The target is a DUF424 family protein from the TACK group.

Target sequence: MTEEKKYIVRVISAPHYKIVNVCDEEVFGLTLEEGGLVIRISKEFYEGERVGEDELLKILKESSIINLTGERCVSLAINRGFAHKDAVKKVKSVPFLMIFKFTRW

Starting nanobody, with residues numbered in order along the chain: QVQLVESGGGVVQPGRSLRLSCAASGSLSGILSMGWYRQAPGKQRELVASIDIIGGSTNYADSVKGRFTISRDNSKNTMYLQMNSLKPEDTAVYYCYAWKLYIRNIGGLDAKLYWGQGTQVTVSS

Predicted starting complex, target first:
């Protein structure tokens, strides 16, 4: 019954490759600090189109390199089989996941 | 930074061949694809040929399929475009490009497109 929560998607396309940065809209713009490490979920990497879950899943299927930030998008990717939970890293409880779909890396 | 230098352009008659070279230098790790664009006077820059650096697959514009071949010599960091059966409509400045992935920190991806200065190819009778 609540309004649909969105994801922010920045797509970078070139011949042979589609690269995407994704974050949950609720973590966009946050600065995370833990043990001297400072990470910004910044406009430079994440500003992009706001999309719903169905459109996000289509983008993930079409993308070659995927960078995800936030509990919702990371959980979605794991639950839909894009990656293993063992690849997830966390800073201040915010999960990060990077997916490379080719085998040479 | 990535630096790209093209060579091998010139003036030739229709039906002749040329081979373009693109020498790459600088920080080359992370390049995902390379290739050639061309731009004729008054027209937009168009893709001619590209190669997937990781997987090795190639792609060609329909107008050049069967006539042009892209290749690489990894030992020299040089990419080539063999252009056979040249036509007047192939007249353009040819630019090589490289597309490089950057991993900035945890949670940061970007990609940058690098261009060479261009080499002129003129096909006229």

Every structure and every change in binding reported here is computed; none of it has been measured.

The starting nanobody is the first incumbent. In its CDR3, L109 sits against the target's I19, N67 and M98, and its backbone hydrogen-bonds to the target's N21. Is the mutation L109E harmful or helpful?

Harmful, apparently: the mutant is predicted to bind worse, and the starting design remains the incumbent. The model can no longer place E109 against the target with any confidence. The likely reason is charge, since glutamate is poorly suited to a spot lined by I19 and M98.

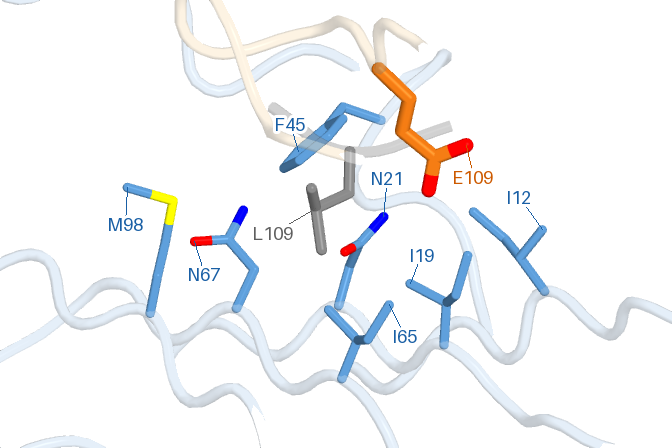
L109E in close-up, with the old side chain in gray, the new one in orange and the target's I19, N21, I65, N67 and M98 among the residues in blue. Throughout, dashed lines are the polar contacts of just the one model drawn; the text goes by what most predictions agree on, which may be fewer bonds.

G30 lies in CDR1 and has no lasting contact with the target. If the G30N mutant were made, would it lose grip on the target?

No, its grip is predicted to tighten, and by a large margin, so G30N becomes the incumbent. Yet N30 makes no lasting contact with the target either. The differences appear elsewhere: L32 now reaches the target's I65, the S33 side chain hydrogen-bonds to the backbone of P15, and G107 gives up its backbone hydrogen bond to Y46. These shifts accompany the gain, but they do not show how asparagine produces it.

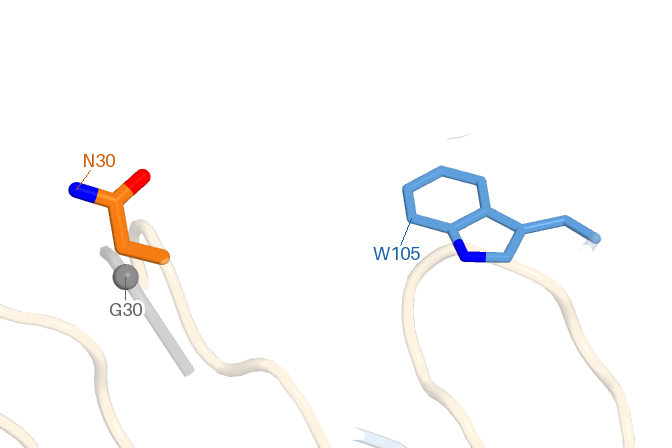
G30N in close-up, with the target's W105 drawn.

Next comes a double mutant, G55S with I106P. G55, in CDR2, only grazes the target's Y17, while I106, in CDR3, nestles against I39 and F96. I would appreciate your view: does this pair make the binder stick better to the target?

No, it is predicted to make binding much worse, and the G30N design stays the incumbent. Neither S55 nor P106 is placed reliably in the model. Proline is rigid and offers less greasy surface than isoleucine, which may be the larger problem, but the two mutations were made together and the blame cannot be divided.

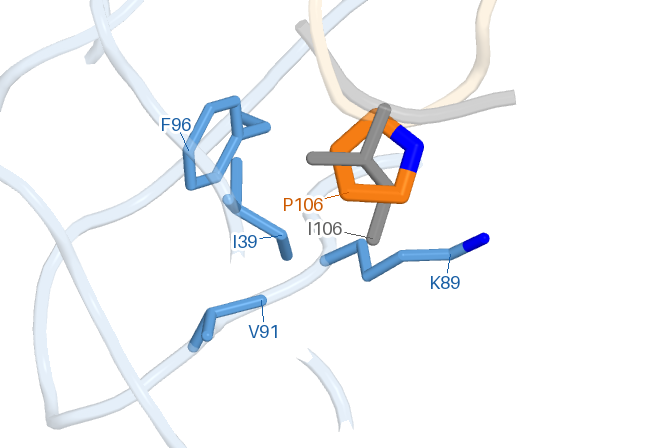
I106P in close-up, with the target's I39, K89, V91 and F96 drawn.

Now two CDR3 residues change within the greasy class: I106L and L109I. I106 rests on the target's I39 and F96. L109 lies against I19, I65, N67 and M98, with its backbone bonded to N21. Tell me whether this mutant binds the target better or worse than the incumbent.

Better, by prediction, and it takes over as the incumbent. L106 keeps both of its predecessor's partners. I109 keeps the backbone bond and every neighbor except I65, while I54 in CDR2 picks up the target's R104. Both sites stay hydrophobic, which seems to suit these surroundings, though the contacts do not reveal which swap brings the gain.

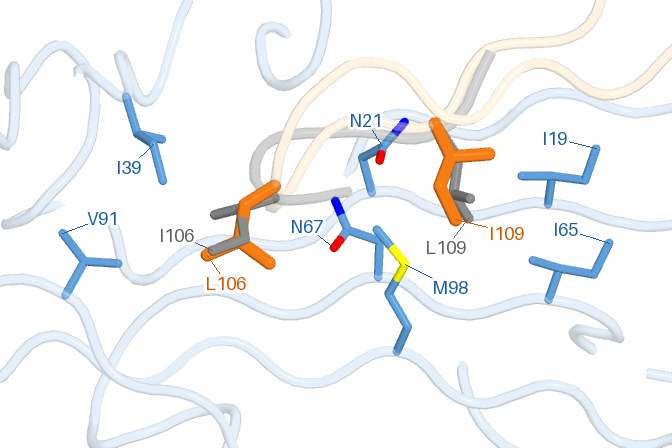
I106L and L109I in close-up, with the target's I19, N21, I39, I65, N67, V91 and M98 drawn.

Consider G55A together with W99R. G55 lies at the edge of contact with the target's Y17 and R104. W99, in CDR3, covers A14 and P15. Is this mutant an improvement over the incumbent for binding the target?

No, it is a large step backward in the predictions, and the incumbent keeps its place. A55 has no lasting contact, and R99 holds A14 but not P15. Two neighbors suffer as well: S33 loses its hydrogen bond to the backbone of P15, and I54 loses Y17. A charged side chain probably makes a poor substitute for a broad aromatic one over A14 and P15, although G55A may share the blame.

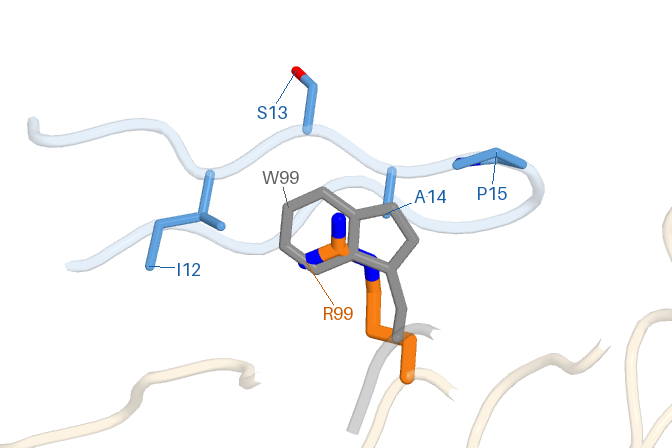
W99R in close-up, with the target's I12, S13, A14 and P15 drawn.

D52 in CDR2 is busy: it lies against the target's H16 and Y17, hydrogen-bonds to Y17, and makes a backbone hydrogen bond to H16. Nearby, N59 also leans on H16. Is the double mutation D52E, N59K harmful or helpful?

Harmful, apparently, and severely so by prediction; the incumbent is unchanged. E52 retains its contacts with H16 and Y17 and the hydrogen bond to Y17, but the backbone bond to H16 is gone. K59 still touches H16, while I54 loses Y17. Glutamate carries the same charge as aspartate on a longer side chain, so length may matter here, but the pair does not separate that effect from the lysine's.

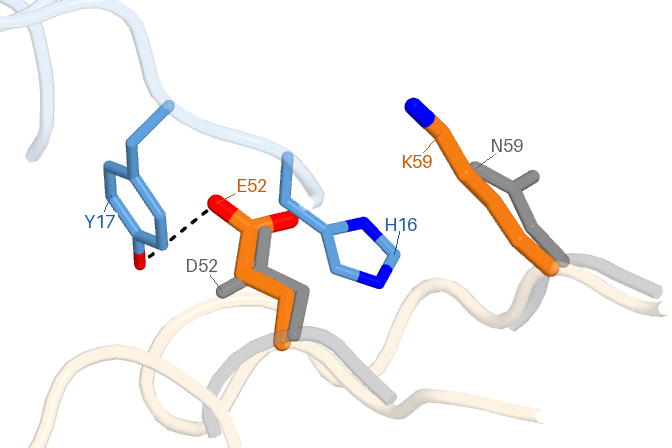
D52E and N59K in close-up, with the target's H16 and Y17 drawn.

Position 99 returns, this time alone. The incumbent's W99 sits on the target's A14 and P15. If the W99F mutant were made, would it lose grip on the target?

No, its grip is predicted to tighten, and W99F joins the incumbent. F99 keeps A14, leaves P15, and gains I12, Y17 and I19. S33 now also meets Y17 and S50 meets P15, while L32 lets go of I65. A smaller aromatic ring appears to fit this largely hydrophobic patch better than tryptophan does, and because the mutation stands alone, the predicted gain belongs to it.

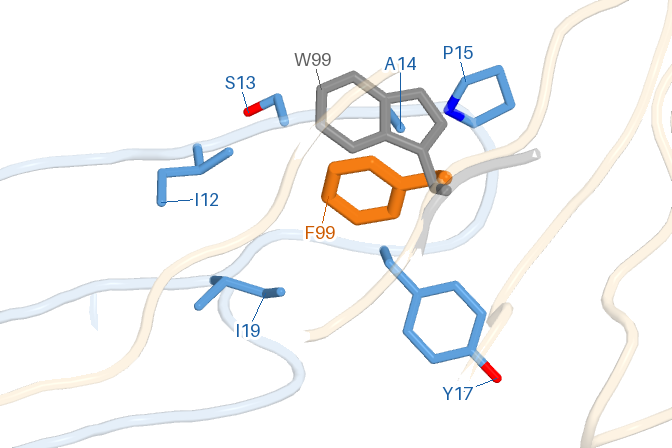
W99F in close-up, with the target's I12, S13, A14, P15, Y17 and I19 drawn.

S57, in CDR2, has only marginal contact with the target's H16. Does S57G make the binder stick better to the target?

No, binding is predicted to stay roughly where it was, so the mutation is not carried forward. G57 has the same marginal contact with H16. With so little resting on this side chain, removing it probably costs little.

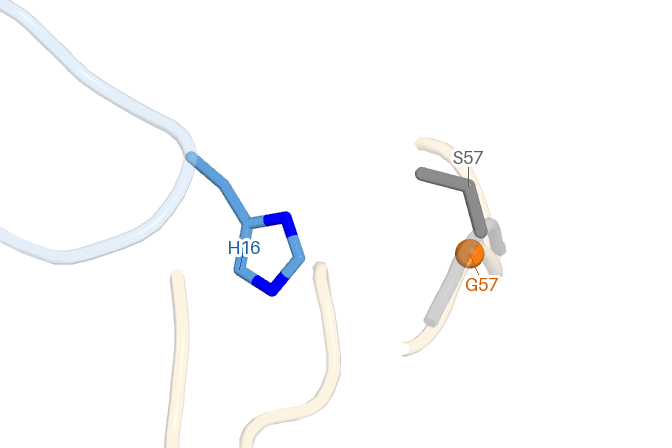
S57G in close-up, with the target's H16 drawn.

Two more CDR3 positions change at once: R104Y and L113M. The binder's R104 lies over the target's F45, and L113 has slight contact with S13 and A14. Tell me whether this mutant leaves the binder better or worse than the incumbent.

Better, according to the model, and both mutations are carried forward. Y104 still covers F45, and M113 now settles properly against A14. An aromatic ring is a natural partner for phenylalanine, so tyrosine may well help, but methionine arrived with it and could account for some of the gain.

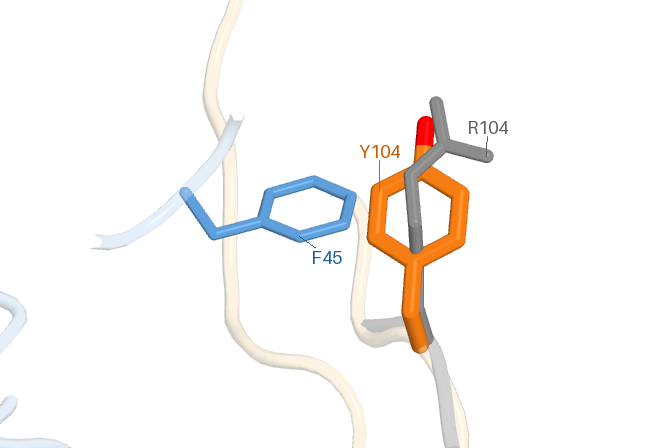
R104Y in close-up, with the target's F45 drawn.

Here is a triple mutant: L32W, L106Q and I109R. L32 touches the target's Y17. L106 rests on I39 and K89. I109 is set against I19, I65, N67 and M98, with its backbone bonded to N21. Is it an improvement over the incumbent for binding the target?

No, it is predicted to be far worse, and the incumbent stands. None of the three new side chains has a dependable position in the model. Polar glutamine and charged arginine both replace greasy residues in hydrophobic surroundings, which is probably costly, though the tryptophan's share is unknown.

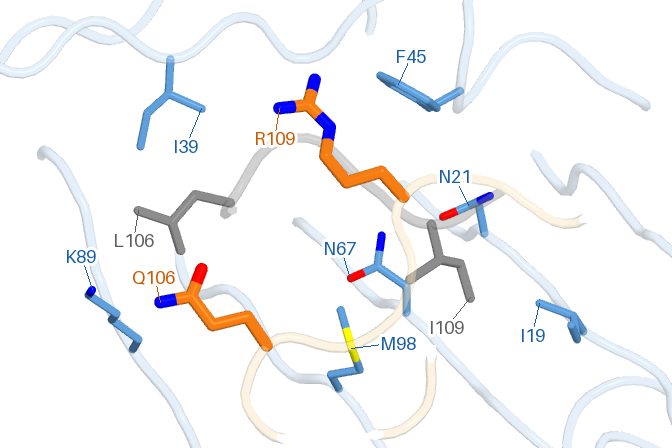
L106Q and I109R laid onto the earlier design's pose, with the target's I19, N21, I39, F45, N67, K89 and M98 drawn.

What about L106I with A111G? L106 lies against the target's I39 and K89, and A111 just reaches I12 and I19. Is the pair harmful or helpful?

Neither, apparently: predicted binding is about the same, and the incumbent is kept. I106 holds I39 and trades K89 for F96, G111 keeps the same light contacts, and D110 loses F45. Leucine and isoleucine are similar in size and greasiness, so position 106 may accept either, unless the two mutations happen to offset each other.

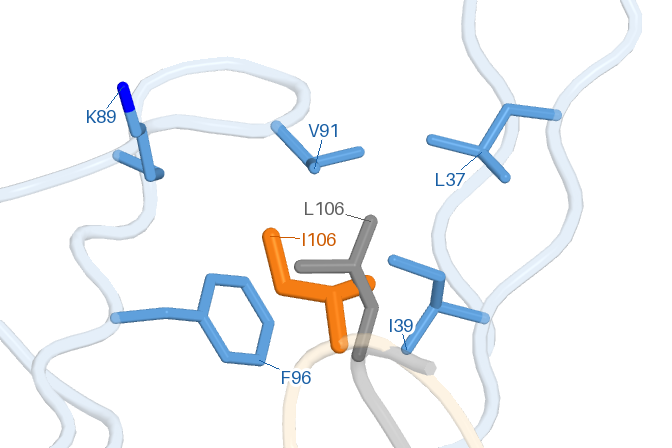
L106I in close-up, with the target's L37, I39, K89, V91 and F96 drawn.

Take N30L, Y97A and F99M together. N30 has no lasting contact with the target, Y97 in CDR3 sits on P15, and F99 meets I12, A14, Y17 and I19. If this mutant were made, would it lose grip on the target?

Yes, its grip is predicted to loosen, and the incumbent remains. A97 no longer touches the target at all. M99 keeps A14, Y17 and I19 but misses I12, and L101 gains I19 without rescuing the design. Losing tyrosine's large ring from P15 is a plausible cost, but any of the three mutations could be responsible.

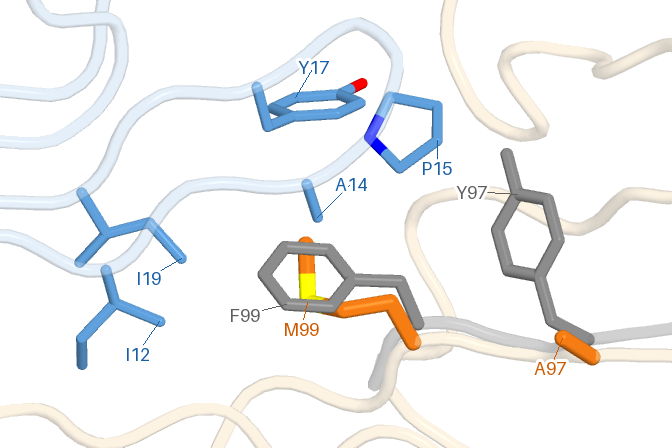
Y97A and F99M in close-up, with the target's I12, A14, P15, Y17 and I19 drawn.

Both tyrosines of CDR3 that meet the target now change: Y97Q and Y104M. Y97 covers the target's P15, and Y104 covers F45. I would value your opinion: does the double mutant make the binder stick better to the target?

No, it is predicted to make binding worse, so the incumbent holds. Q97 has no lasting contact, whereas M104 still lies on F45. Other contacts go too: S33 loses its hydrogen bond to the backbone of P15, N59 loses H16, and F99 loses Y17. Both mutations give up an aromatic ring, which may be the common weakness, but their effects are not separated.

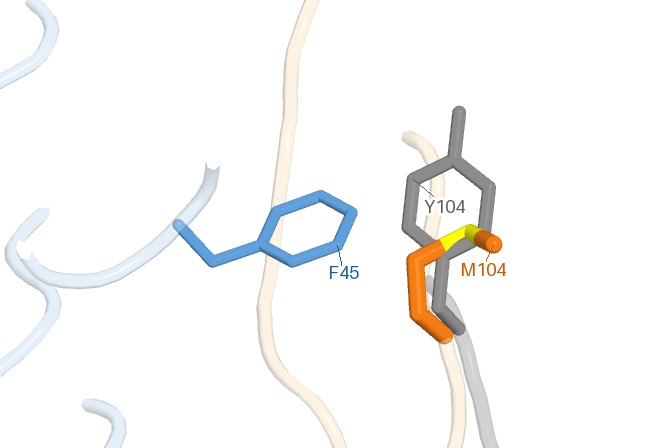
Y104M in close-up, with the target's F45 drawn.

Y97 is tested again, now as Y97R alongside I109L. Y97 lies on the target's P15. I109 contacts I19, I65, N67 and M98, and its backbone bonds to N21. Tell me whether this mutant is better or worse than the incumbent at binding the target.

Worse, in the predictions, and the incumbent is retained. R97 merely skims A14 and P15. L109 reproduces every contact of I109, and L101 gains I19. The visible loss is at position 97, where a charged chain replaces an aromatic one, but a quieter penalty from leucine at 109 cannot be excluded.

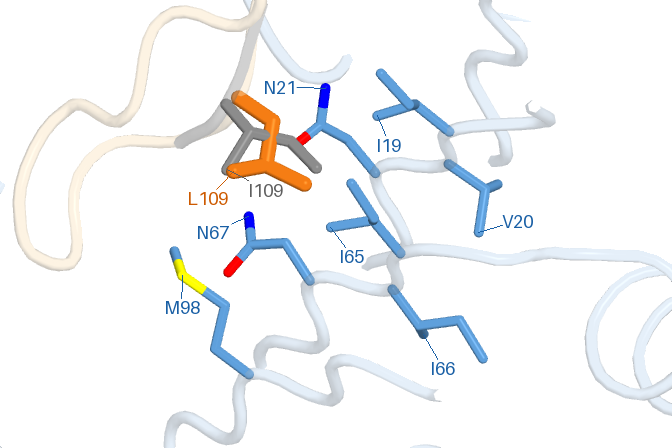
I109L in close-up, with the target's I19, N21, I65, N67 and M98 among the residues drawn.

Three mutations arrive together: I53V in CDR2, and N105G and M113H in CDR3. Neither I53 nor N105 has a lasting contact with the target, while M113 rests on A14. Is this mutant an improvement over the incumbent for binding the target?

Yes, a predicted improvement, and all three mutations enter the incumbent. V53 remains out of contact, G105 comes just within reach of M98, and H113 has light contact with I12, S13 and A14. G107 gains a backbone hydrogen bond to N67, but I103 loses M98, I109 loses I19, and D110 comes near the like-charged E44. This mixed picture does not explain the gain, nor say which mutation matters.

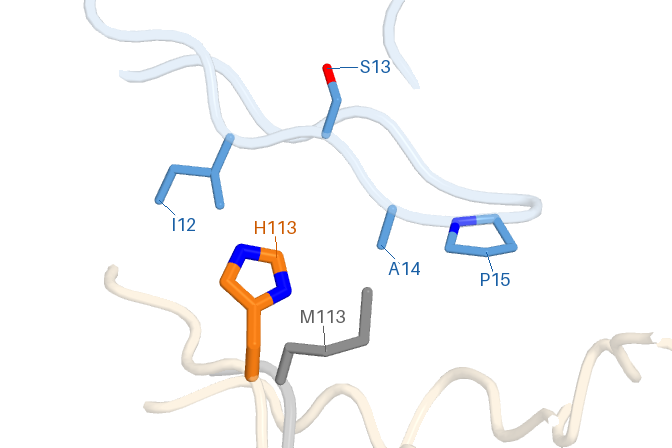
M113H in close-up, with the target's I12, S13, A14 and P15 drawn.

In the incumbent, I109 lies against the target's N67 and M98 and keeps its backbone bond to N21. Is I109W harmful or helpful?

Harmful, apparently: binding is predicted to be worse, and the incumbent stays. This is so even though W109 keeps those contacts and adds I65 and F100, and I51 gains a backbone hydrogen bond to H16. Against that, I103 loses F100 and G107 loses its backbone bond to N67. Tryptophan's bulk probably disturbs its neighbors more than its added contacts repay.

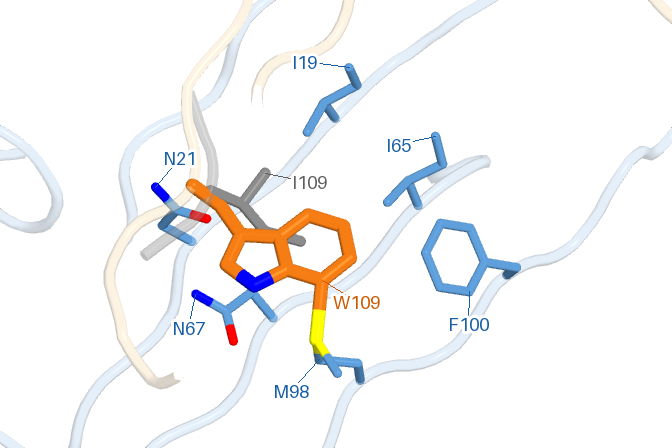
I109W in close-up, with the target's I19, N21, I65, N67, M98 and F100 drawn.

Finally, L32I is paired with I109H. L32 touches the target's Y17, and I109 has the same partners as before: N67, M98 and, through its backbone, N21. If this mutant were made, would it lose grip on the target?

Yes, its grip is predicted to loosen greatly, and the incumbent is not displaced. I32 still meets Y17 and H109 still has all of I109's partners, so the direct contacts hardly explain the size of the drop. The one recorded loss is G107's backbone bond to N67. Histidine is more polar than isoleucine, which may count against it here, but L32I may contribute.

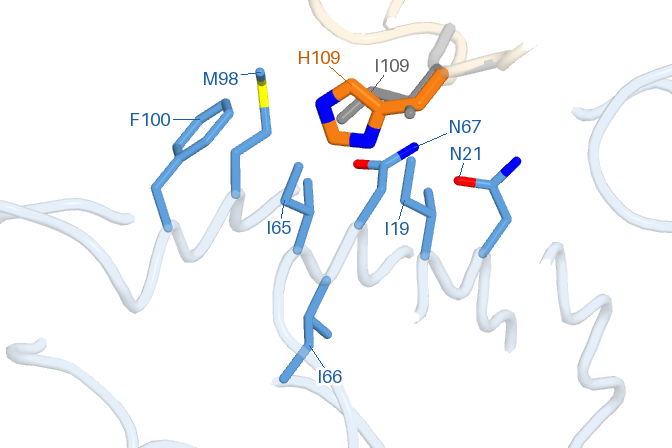
I109H in close-up, with the target's I19, N21, I65, N67, M98 and F100 among the residues drawn.

The best design overall is therefore the incumbent that took in I53V, N105G and M113H on top of G30N, I106L, L109I, W99F and R104Y. It is predicted to bind far better than the starting nanobody.

Best design: QVQLVESGGGVVQPGRSLRLSCAASGSLSNILSMGWYRQAPGKQRELVASIDVIGGSTNYADSVKGRFTISRDNSKNTMYLQMNSLKPEDTAVYYCYAFKLYIYGLGGIDAKHYWGQGTQVTVSS

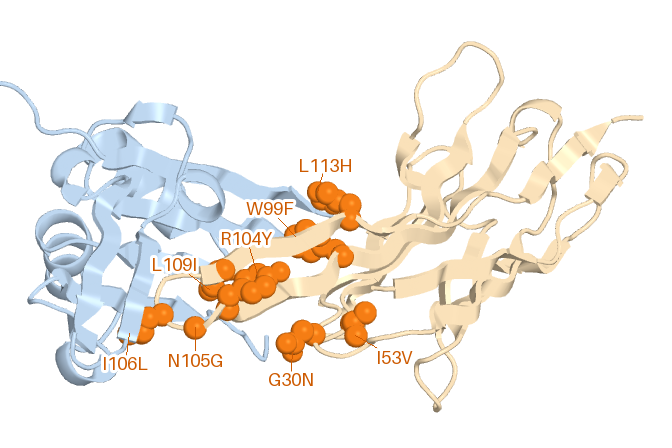
The whole complex of the final design, with the target in pale blue, the binder in pale orange and the side chains that differ from the start shown as orange spheres.

What, then, do the predictions favor against this target? Chiefly a greasy, well-fitted CDR3. Position 109, near N67 and M98, favors a medium-sized aliphatic side chain: glutamate and tryptophan each do worse alone, and arginine and histidine appear only in mutants that fare far worse. Isoleucine looks preferable to leucine, though never in isolation. Position 106, by I39, K89 and F96, seems to accept leucine or isoleucine, while the mutants carrying proline or glutamine there fail badly.

Aromatic residues serve the neighboring surface. Phenylalanine at 99 beats tryptophan in a clean comparison, and the mutants with arginine or methionine there lose ground. Tyrosine at 97 covers P15, and all three mutants that replace it do worse, always with other changes present. Tyrosine at 104 suits F45, again with its own share unproven.

In CDR2, D52 and N59 are best left alone around H16 and Y17, since changing them together is costly. S57 tolerates glycine. Both mutants that alter G55 do far worse, but each also changes a key CDR3 residue, so G55's role stays open. In CDR1, L32 is a sensible residue to keep for Y17, and asparagine at 30 brings a large predicted gain that its contacts do not explain. The benefits of V53, G105 and H113 are likewise known only as a group.

What to avoid is clearest in the hydrophobic center of CDR3: charge, strong polarity, proline or excess bulk. Nor is counting contacts enough, since I109W adds some and is still predicted to bind worse.